Side-chain swaps in a nanobody directed at a Pseudomonas phage-associated protein

The site on this target, an ECs1072 family phage-associated protein from Pseudomonas, posed a problem of mixed chemistry. Its helices and loops placed exposed hydrophobic side chains beside acids, amides and a lysine, so a binder had to cover greasy surface without leaving polar groups buried and unpaired. All structures and binding effects reported here were computed, and none was measured.

Target sequence: MDVRRFRGSFWLPHEKASEAGQMNDIRERYWNFFNTINSQVEAVRGGPGMDLADINKIKNRSYQIYRMEIYLRDYRAKHAHPWESLTGVRAAHHRILAKFHWPIPAIEMLTVEQIFFALHDDIANHPIGPAAEQALANYGFPDMPTGDSLQGFLEKEWLPEIAARLLPKAHL

Starting nanobody (VHH): QVQLQESGGGLVQAGGSLRLSCAASGNTFSRFDMGWYRQAPGKEREFVAAILNTGRTYYADSVKGRFTISRDNAKNTVYLQMNSLKPEDTAVYYCASNADKYWGQGTQVTVSS

A model of the two together, with the target as the first chain:
């Protein structure tokens, strides 16, 4: 007889009332994650003389990184094992290995720009879920105009440790 | 949806000052990058100033040093302080939200010499 079903702890009123609050909390975590990515991209790419078009390009890059990290989180959920967690860039490398079958040393030499290019459609087509979409509802993603993109991709724009710290876990 | 309403326009002599306001509706104003554009008759709409959700500001070269953008998140309002006005500043000024592509109806600023 399992008495833990009778603790009543999972009956707690806040569990029923927290469903809406839990969804708001998760959207805030995705917003904080996106905003931290955006602050990093602006720190690397921003400068005097920028206008709203330049600011839009920074937002579009930040959205690209946001989608990549959600993709890689979900990729890890499916492909990580006890002997290999696929942390950070290793998930992207493993996906590229599985997709293109390139030698591992060649994959390890890819720049950030080349990694994002190789996985361009993977991140564009991956469903990111309602909380991640709703967190950015006022930005018009993915309906931003094509051609509003930064040229090049500097290595410091993408810091996988931001996702390690701030990205909500899958299926929570 | 975000609704934007500009106010504070009018007629002013060259060298004078005006302060434009843009009231925004919505619960998430503090997350928006906000900006001002202007359009003179027969010209394309041009960027004037922006303020990011972080508070960082950007200006067109033609207004730098004379105009100041600011925001008050508690009042859901963006301001444009315009000093040392010139006749070439004459235009309809529009408040805009960068991500939502919403625009206000505009407020006329006329600078006479």
């Amino acid at each position: 007889m399992d008495v833990r079903r009778f603790r009543g702890s999972f009956w707690l009123p806040h569990e029923k009332a927290s469903e809406a609050g839990q969804m708001n909390d998760i959207r805030e975590r995705y917003w904080n994650f996106f905003n931290t990515i955006n602050s990093q991209v602006e720190a690397v790419r921003g400068g005097p003389g920028m206008d709203l078009a330049d600011i839009n390009k920074i937002k579009n890059r930040s959205y690209q990184i946001y989608r990549m990290e959600i993709y890689l989180r979900d990729y890890r959920a499916k492909h990580a094992h006890p002997w290999e967690s696929l942390t950070g860039v290793r998930a992207a490398h493993h996906r590229i290995l599985a997709k293109f079958h390139w030698p591992i040393p060649a994959i390890e030499m890819l720049t950030v720009e080349q990694i994002f290019f190789a996985l361009h459609d993977d991140i564009a087509n991956h469903p990111i879920g309602p909380a991640a979409e709703q967190a950015l509802a006022n930005y018009g993603f993915p309906d931003m105009p094509t051609g509003d993109s930064l040229q090049g991709f500097l290595e410091k724009e993408w810091l996988p440790e931001i996702a390690a710290r701030l990205l909500p876990k899958a299926h929570l | 949806q975000v609704q934007l309403q500009e106010s504070g326009g009018g007629l002013v002599q060259a060298g004078g000052s005006l302060r434009l306001s843009c009231a925004a509706s919505g619960n998430t104003f503090s997350r928006f990058d906000m900006g001002w554009y202007r359009q003179a008759p027969g010209k394309e709409r041009e960027f004037v100033a922006a303020i990011l959700n972080t508070g960082r500001t950007y200006y067109a070269d033609s207004v730098k040093g004379r105009f100041t953008i600011s925001r008050d998140n508690a009042k859901n309002t963006v301001y444009l302080q315009m000093n040392s006005l010139k006749p070439e500043d004459t235009a309809v000024y529009y408040c805009a939200s960068n991500a939502d592509k919403y625009w206000g109806q505009g407020t006329q600023v006329t600078v006479s010499s």

Residues were numbered sequentially along each chain, without an antibody numbering scheme. Each round was built on and compared with the best design so far, called the reference, which was initially the starting nanobody.

Round 1 introduced G35P in CDR1, where the glycine only grazed target L52. The variant showed a large loss in predicted affinity and was dropped. No reliable model of the complex emerged. Proline restricts the backbone and removes an amide hydrogen, so it may have disturbed the strand or crowded the target leucine.

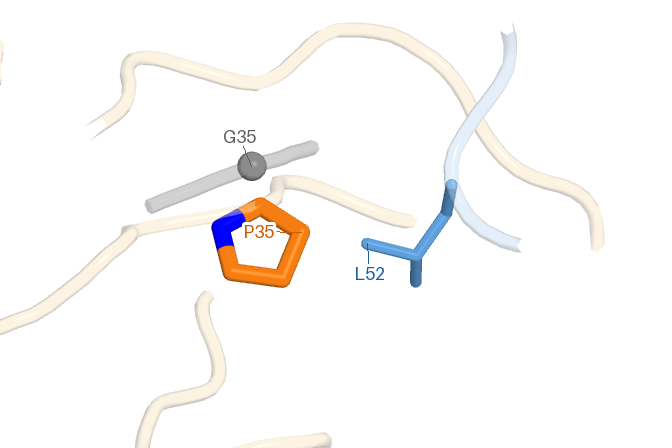
G35P beside target L52, with the old side chain in gray, the new one in orange and target residues in blue. The close-ups each come from a single predicted structure, whose polar contacts are dashed; the discussion ignores those that don't recur across predictions.

Round 2 assessed D100K in CDR3, at an aspartate that brushed target N138. The binder was predicted to perform like the reference, which was retained. The lysine made only glancing contact with target A53, and tolerance of the reversed charge suggested that neither residue had an important charged partner.

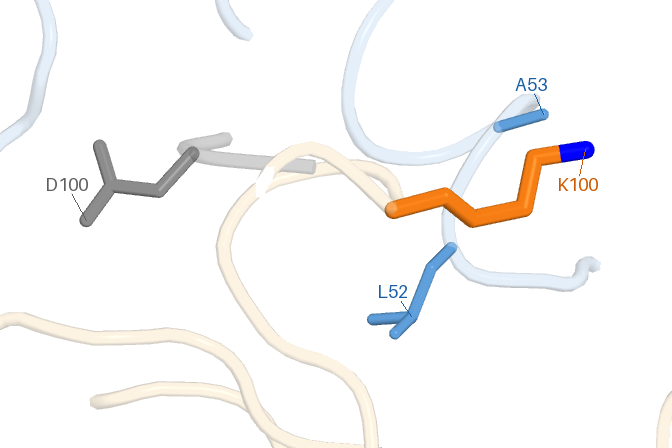
D100K with target L52 and A53, the old binder laid onto the new pose.

Round 3 made L52F in CDR2, replacing a leucine that lay against target I55. In this binder, the swap reduced predicted binding and was set aside. The variant could not be placed on the target with confidence. Phenylalanine preserved the hydrophobic character, but its rigid ring may have been too large for the space.

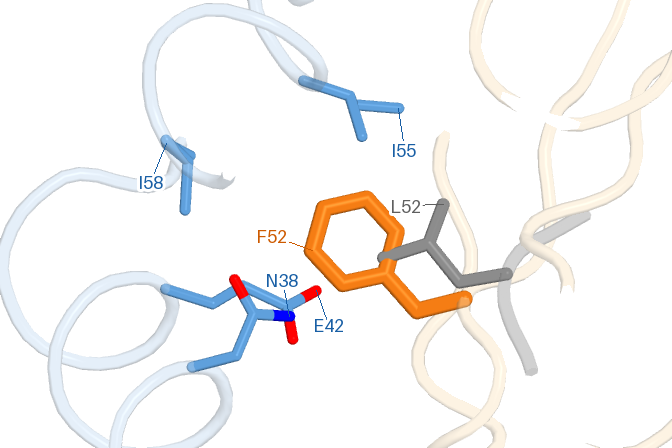
L52F with target N38, E42, I55 and I58.

Round 4 tried G35T, again at the CDR1 glycine near target L52. With this swap, the target was expected to be held much more weakly, so glycine stayed. The binding geometry was uncertain. Threonine and proline both added bulk, which suggested that the position had little spare room or needed glycine's backbone freedom.

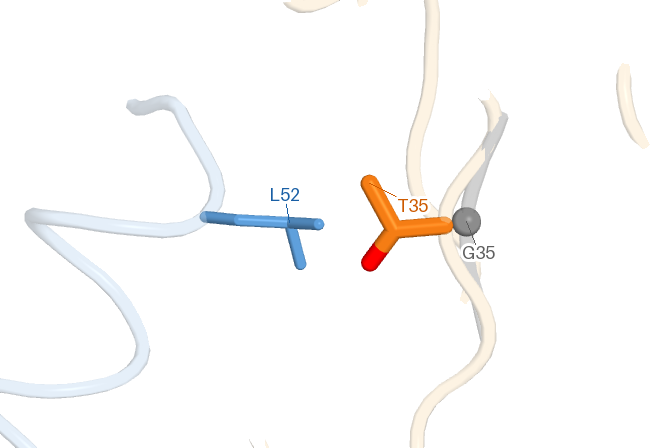
G35T near target L52, the variant laid onto the earlier design's pose.

Round 5 examined A99D in CDR3, where the alanine rested on target Y139. The result was a large predicted loss relative to the reference, and the swap was discarded. No dependable pose was found. A carboxylate is costly to strip of water, and it probably suited this contact with an aromatic ring less well than a methyl group did.

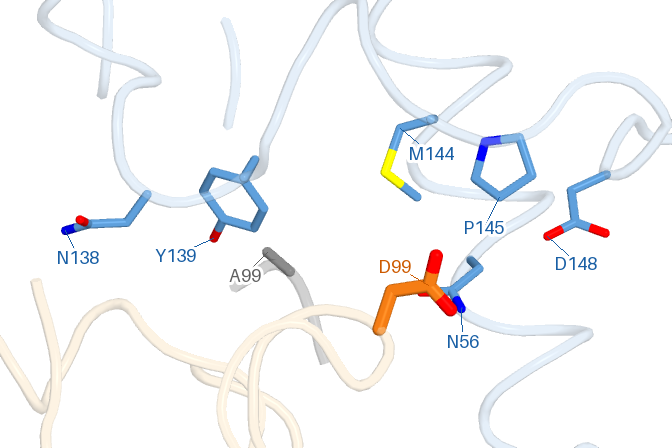
A99D with target N56, N138, Y139, M144, P145 and D148, the variant laid onto the earlier design's pose.

Round 6 introduced N53M in CDR2, at an asparagine hydrogen-bonded to target N35. Computed affinity fell sharply, and asparagine was kept. The model did not settle on a clear arrangement of the chains. Methionine could not reproduce the amide's hydrogen bonding, and it may also have been too long for this polar spot.

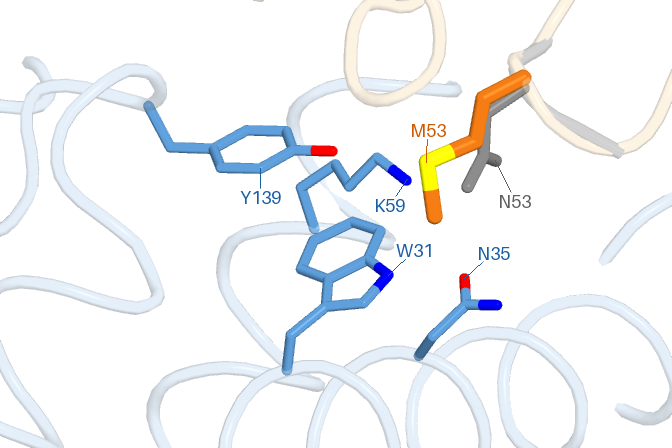
N53M with target W31, N35, K59 and Y139, the variant laid onto the earlier design's pose.

Round 7 assessed Y59V in CDR2, where the tyrosine had marginal contact with target M50. The variant was predicted to match the reference and was not adopted. Valine made no consistent contact with the target, so the ring had probably contributed little.

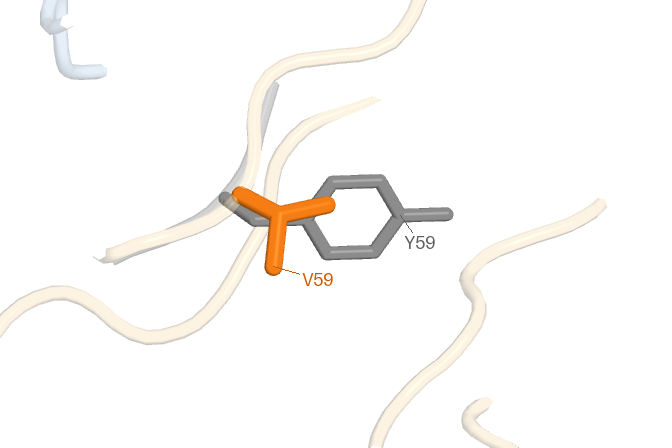
Y59V, with no target residue close enough to be drawn.

Round 8 made Y58S in CDR2. This tyrosine hydrogen-bonded to target E42 and covered target M50 and I55. The swap greatly boosted predicted binding, and the variant became the reference. Serine stayed against target M50 and hydrogen-bonded to the backbone of target G49 and M50. Elsewhere, binder R31 gained a hydrogen bond to the backbone of target A135, binder N53 gained one to target K59, and binder T54 one to target E42, while binder R56 lost its salt bridge to that glutamate. Changes this widespread suggested that the smaller side chain had let the nanobody settle differently on the site.

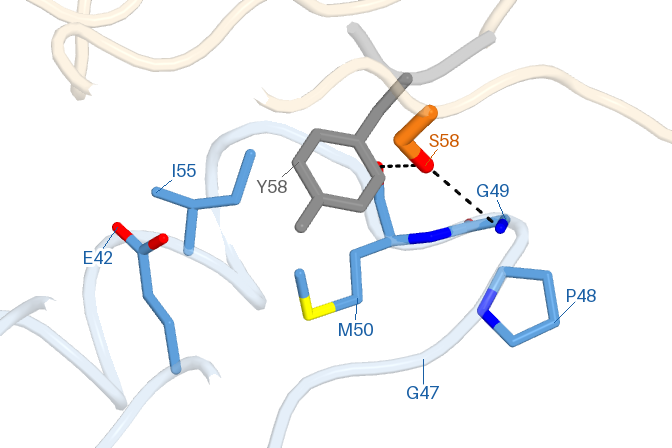
Y58S with target E42, G47, P48, G49, M50 and I55.

Round 9 tried F32W in CDR1, at a phenylalanine lying against target N138. The target was expected to be held about equally tightly, and the reference stood. Tryptophan hydrogen-bonded to the backbone of target N138 and packed against target Y139. The contacts did not explain why these additions brought no clear benefit.

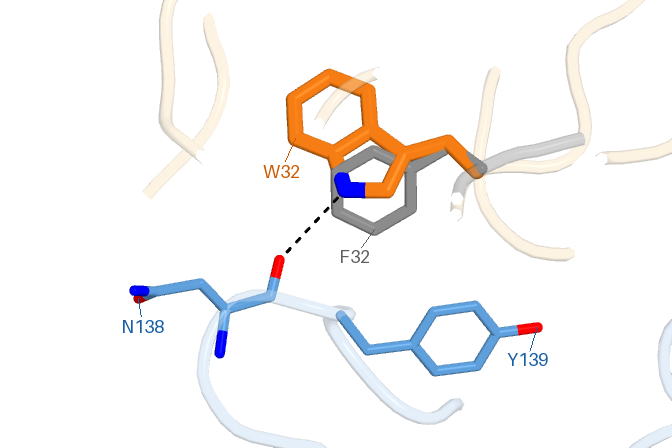
F32W with target N138 and Y139.

Round 10 combined G35P in CDR1 with R56Y in CDR2. The glycine skimmed target L52, while the arginine hydrogen-bonded to the backbone of target E42 and lay against target G46. The result was a large predicted loss relative to the reference, and neither swap was kept. The pose was unreliable. G35P alone had been very damaging in round 1 and could have accounted for the loss, leaving the effect of R56Y unresolved.

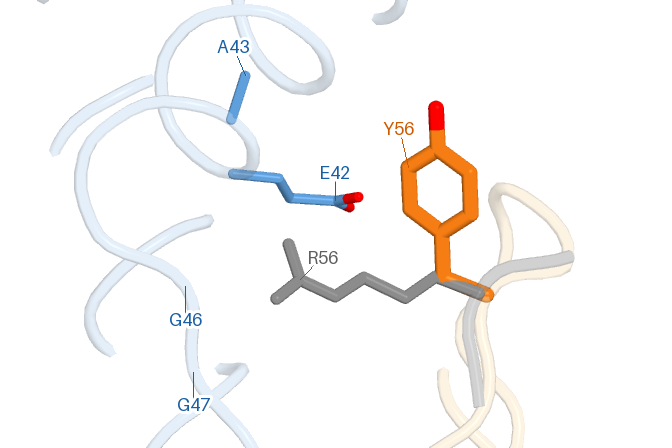
R56Y with target E42, A43, G46 and G47, the variant laid onto the earlier design's pose.

Round 11 introduced L52N in CDR2, where the leucine now contacted both E42 and I55 of the target. The variant showed a gain in predicted affinity and became the reference. Asparagine hydrogen-bonded to target E42, and binder R56 recovered its salt bridge there, although binder T54 lost its bond to that residue and binder R56 its bond to the backbone. Binder T28 came to rest on target N138, and binder S58 exchanged its hydrogen bond to target G49 for packing. Beside a carboxylate, a compact hydrogen-bond donor probably fitted better than either leucine or the bulkier phenylalanine.

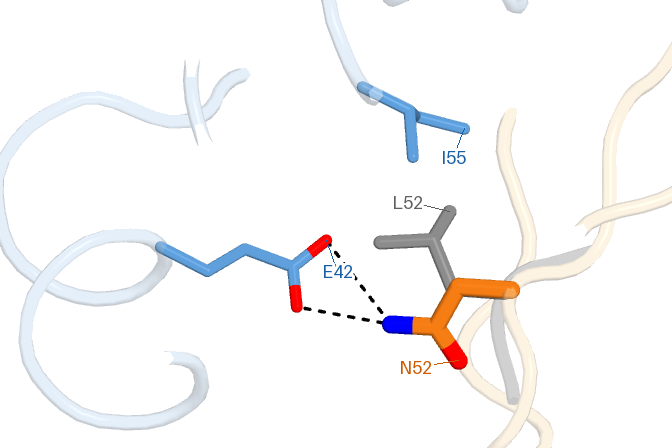
L52N with target E42 and I55.

Round 12 assessed D33N in CDR1 together with A50G in CDR2. The aspartate formed a salt bridge with target K59 and lay against target I55, while the alanine lightly touched target M50, L52 and I55. The binder was predicted to underperform the reference by a wide margin and was dropped. No trustworthy complex was obtained. Neutralizing the lysine's partner was a plausible cause, but so was removing a methyl group beside the hydrophobic patch, and neither swap was tested alone.

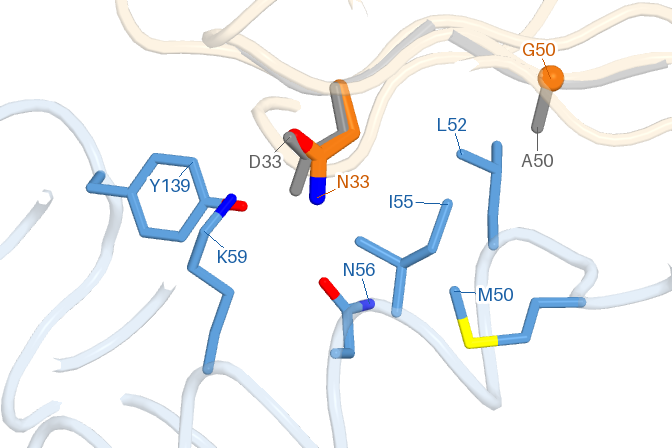
D33N and A50G with target M50, L52, I55, N56, K59 and Y139, the variant laid onto the earlier design's pose.

Round 13 paired S58Y in CDR2 with D100L in CDR3. The serine lay against target G49 and M50 and hydrogen-bonded to the M50 backbone, whereas the aspartate had no persistent target contact. Together the swaps boosted predicted binding, and both entered the reference. The restored tyrosine hydrogen-bonded to target E42 and covered target P48, M50 and I55, and the new leucine met target L52. Binder Y37 gained a hydrogen bond to target D51, and binder N98 packed against target Y139 and bonded to its backbone. Neither swap could be credited alone. Since removing this tyrosine had helped in round 8, its value may have depended on other residues, such as the asparagine now at binder position 52.

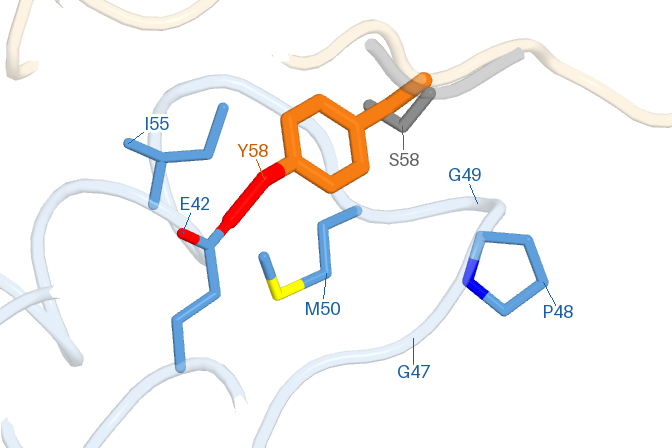
S58Y with target E42, G47, P48, G49, M50 and I55.

Round 14 tried L100E, at the CDR3 leucine that contacted target L52. The modelled hold on the target was about as tight as before, and leucine was retained. Glutamate still packed against target L52, but it brought a like charge near target D51, and binder Y37 lost its hydrogen bond to that aspartate. Glutamate's methylene groups may have supplied enough of the contact. As with D100K, the position appeared fairly indifferent to charge.

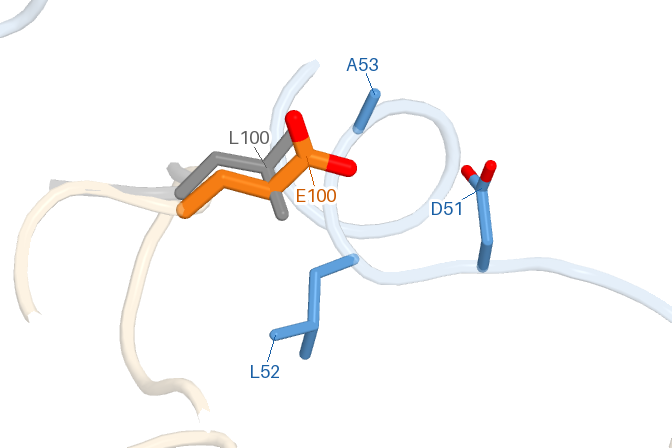
L100E with target D51, L52 and A53.

Round 15 examined A96L in CDR3, where the alanine just reached target L52. The result was a predicted loss relative to the reference, so alanine stayed. The new leucine did pack against target L52, but binder L100 no longer did. Binder N98 also lost its hydrogen bond to the backbone of target Y139, and binder A99 lost contact with target N56. The added bulk probably displaced the rest of CDR3.

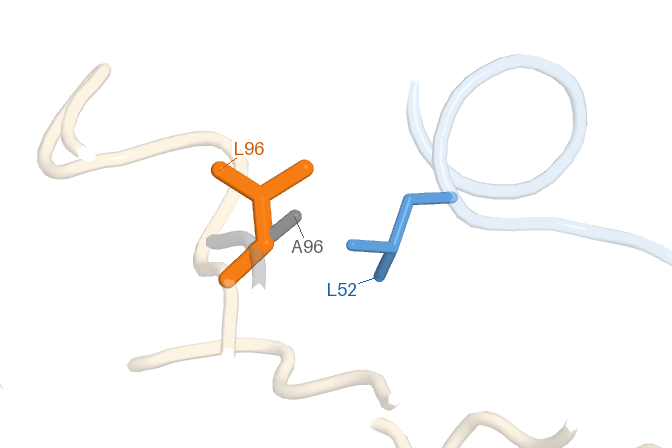
A96L with target L52.

Round 16 introduced Y59L in CDR2, where the tyrosine's backbone now hydrogen-bonded to that of target P48. Predicted affinity was essentially unchanged, and the reference was retained. Leucine only brushed target G49, and the backbone bond was no longer seen. Together with Y59V, this suggested that little depended on this side chain.

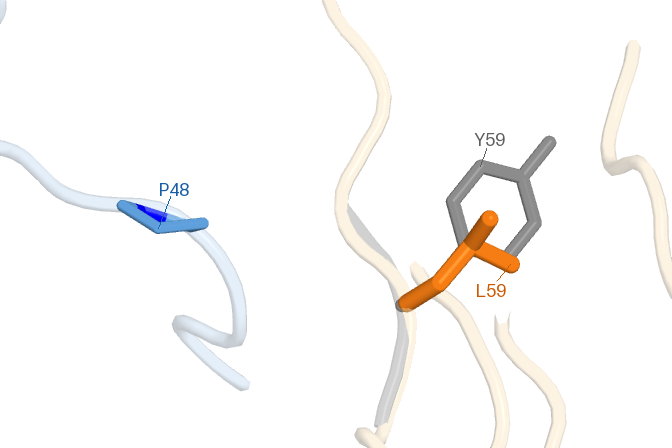
Y59L with target P48.

The best design overall was the reference established in round 13. It had a confidently modelled interface and was predicted to bind far better than the starting nanobody. Because position 58 had returned to tyrosine, it differed from the start only by L52N and D100L.

Final nanobody: QVQLQESGGGLVQAGGSLRLSCAASGNTFSRFDMGWYRQAPGKEREFVAAINNTGRTYYADSVKGRFTISRDNAKNTVYLQMNSLKPEDTAVYYCASNALKYWGQGTQVTVSS

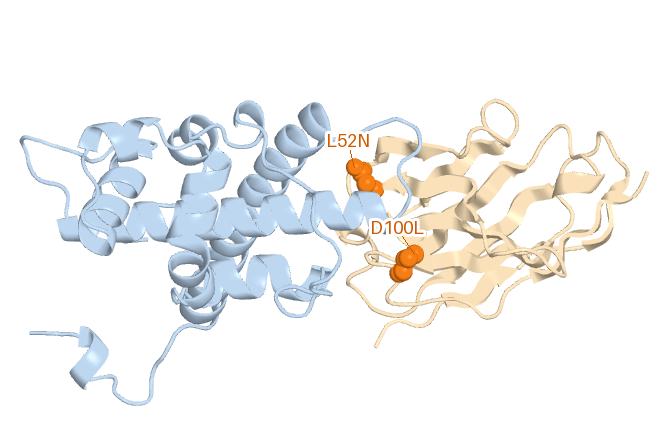
The whole final complex, with the target in pale blue, the binder in pale orange and the side chains that differ from the start as orange spheres.

Taken together, the predictions favored a binder that covered the hydrophobic patch at target M50, L52 and I55 and supplied matched polar partners around it. Target E42 was met by an amide at binder position 52, an arginine at 56 and a tyrosine at 58, although serine at 58 had been preferred while 52 was leucine. Target K59 paired with binder D33 and N53, and the latter also bonded to target N35. Binder R31 formed a salt bridge with target E28 and lay against target W31. Framework residues Y37 and F47 covered the target stretch from M50 to L52, while binder D33 and N98 engaged target Y139. The roles of binder R31, Y37, F47 and N98 were inferred from modelled contacts alone.

The predictions also favored keeping glycine at binder position 35 and alanine at 96 and 99, whereas positions 32, 59 and 100 tolerated the alternatives tried. They argued against added bulk at 35 or 96, a carboxylate at 99, an aromatic ring at 52, a hydrophobic replacement for the amide at 53, and the combined loss of the charge at 33 and the methyl group at 50.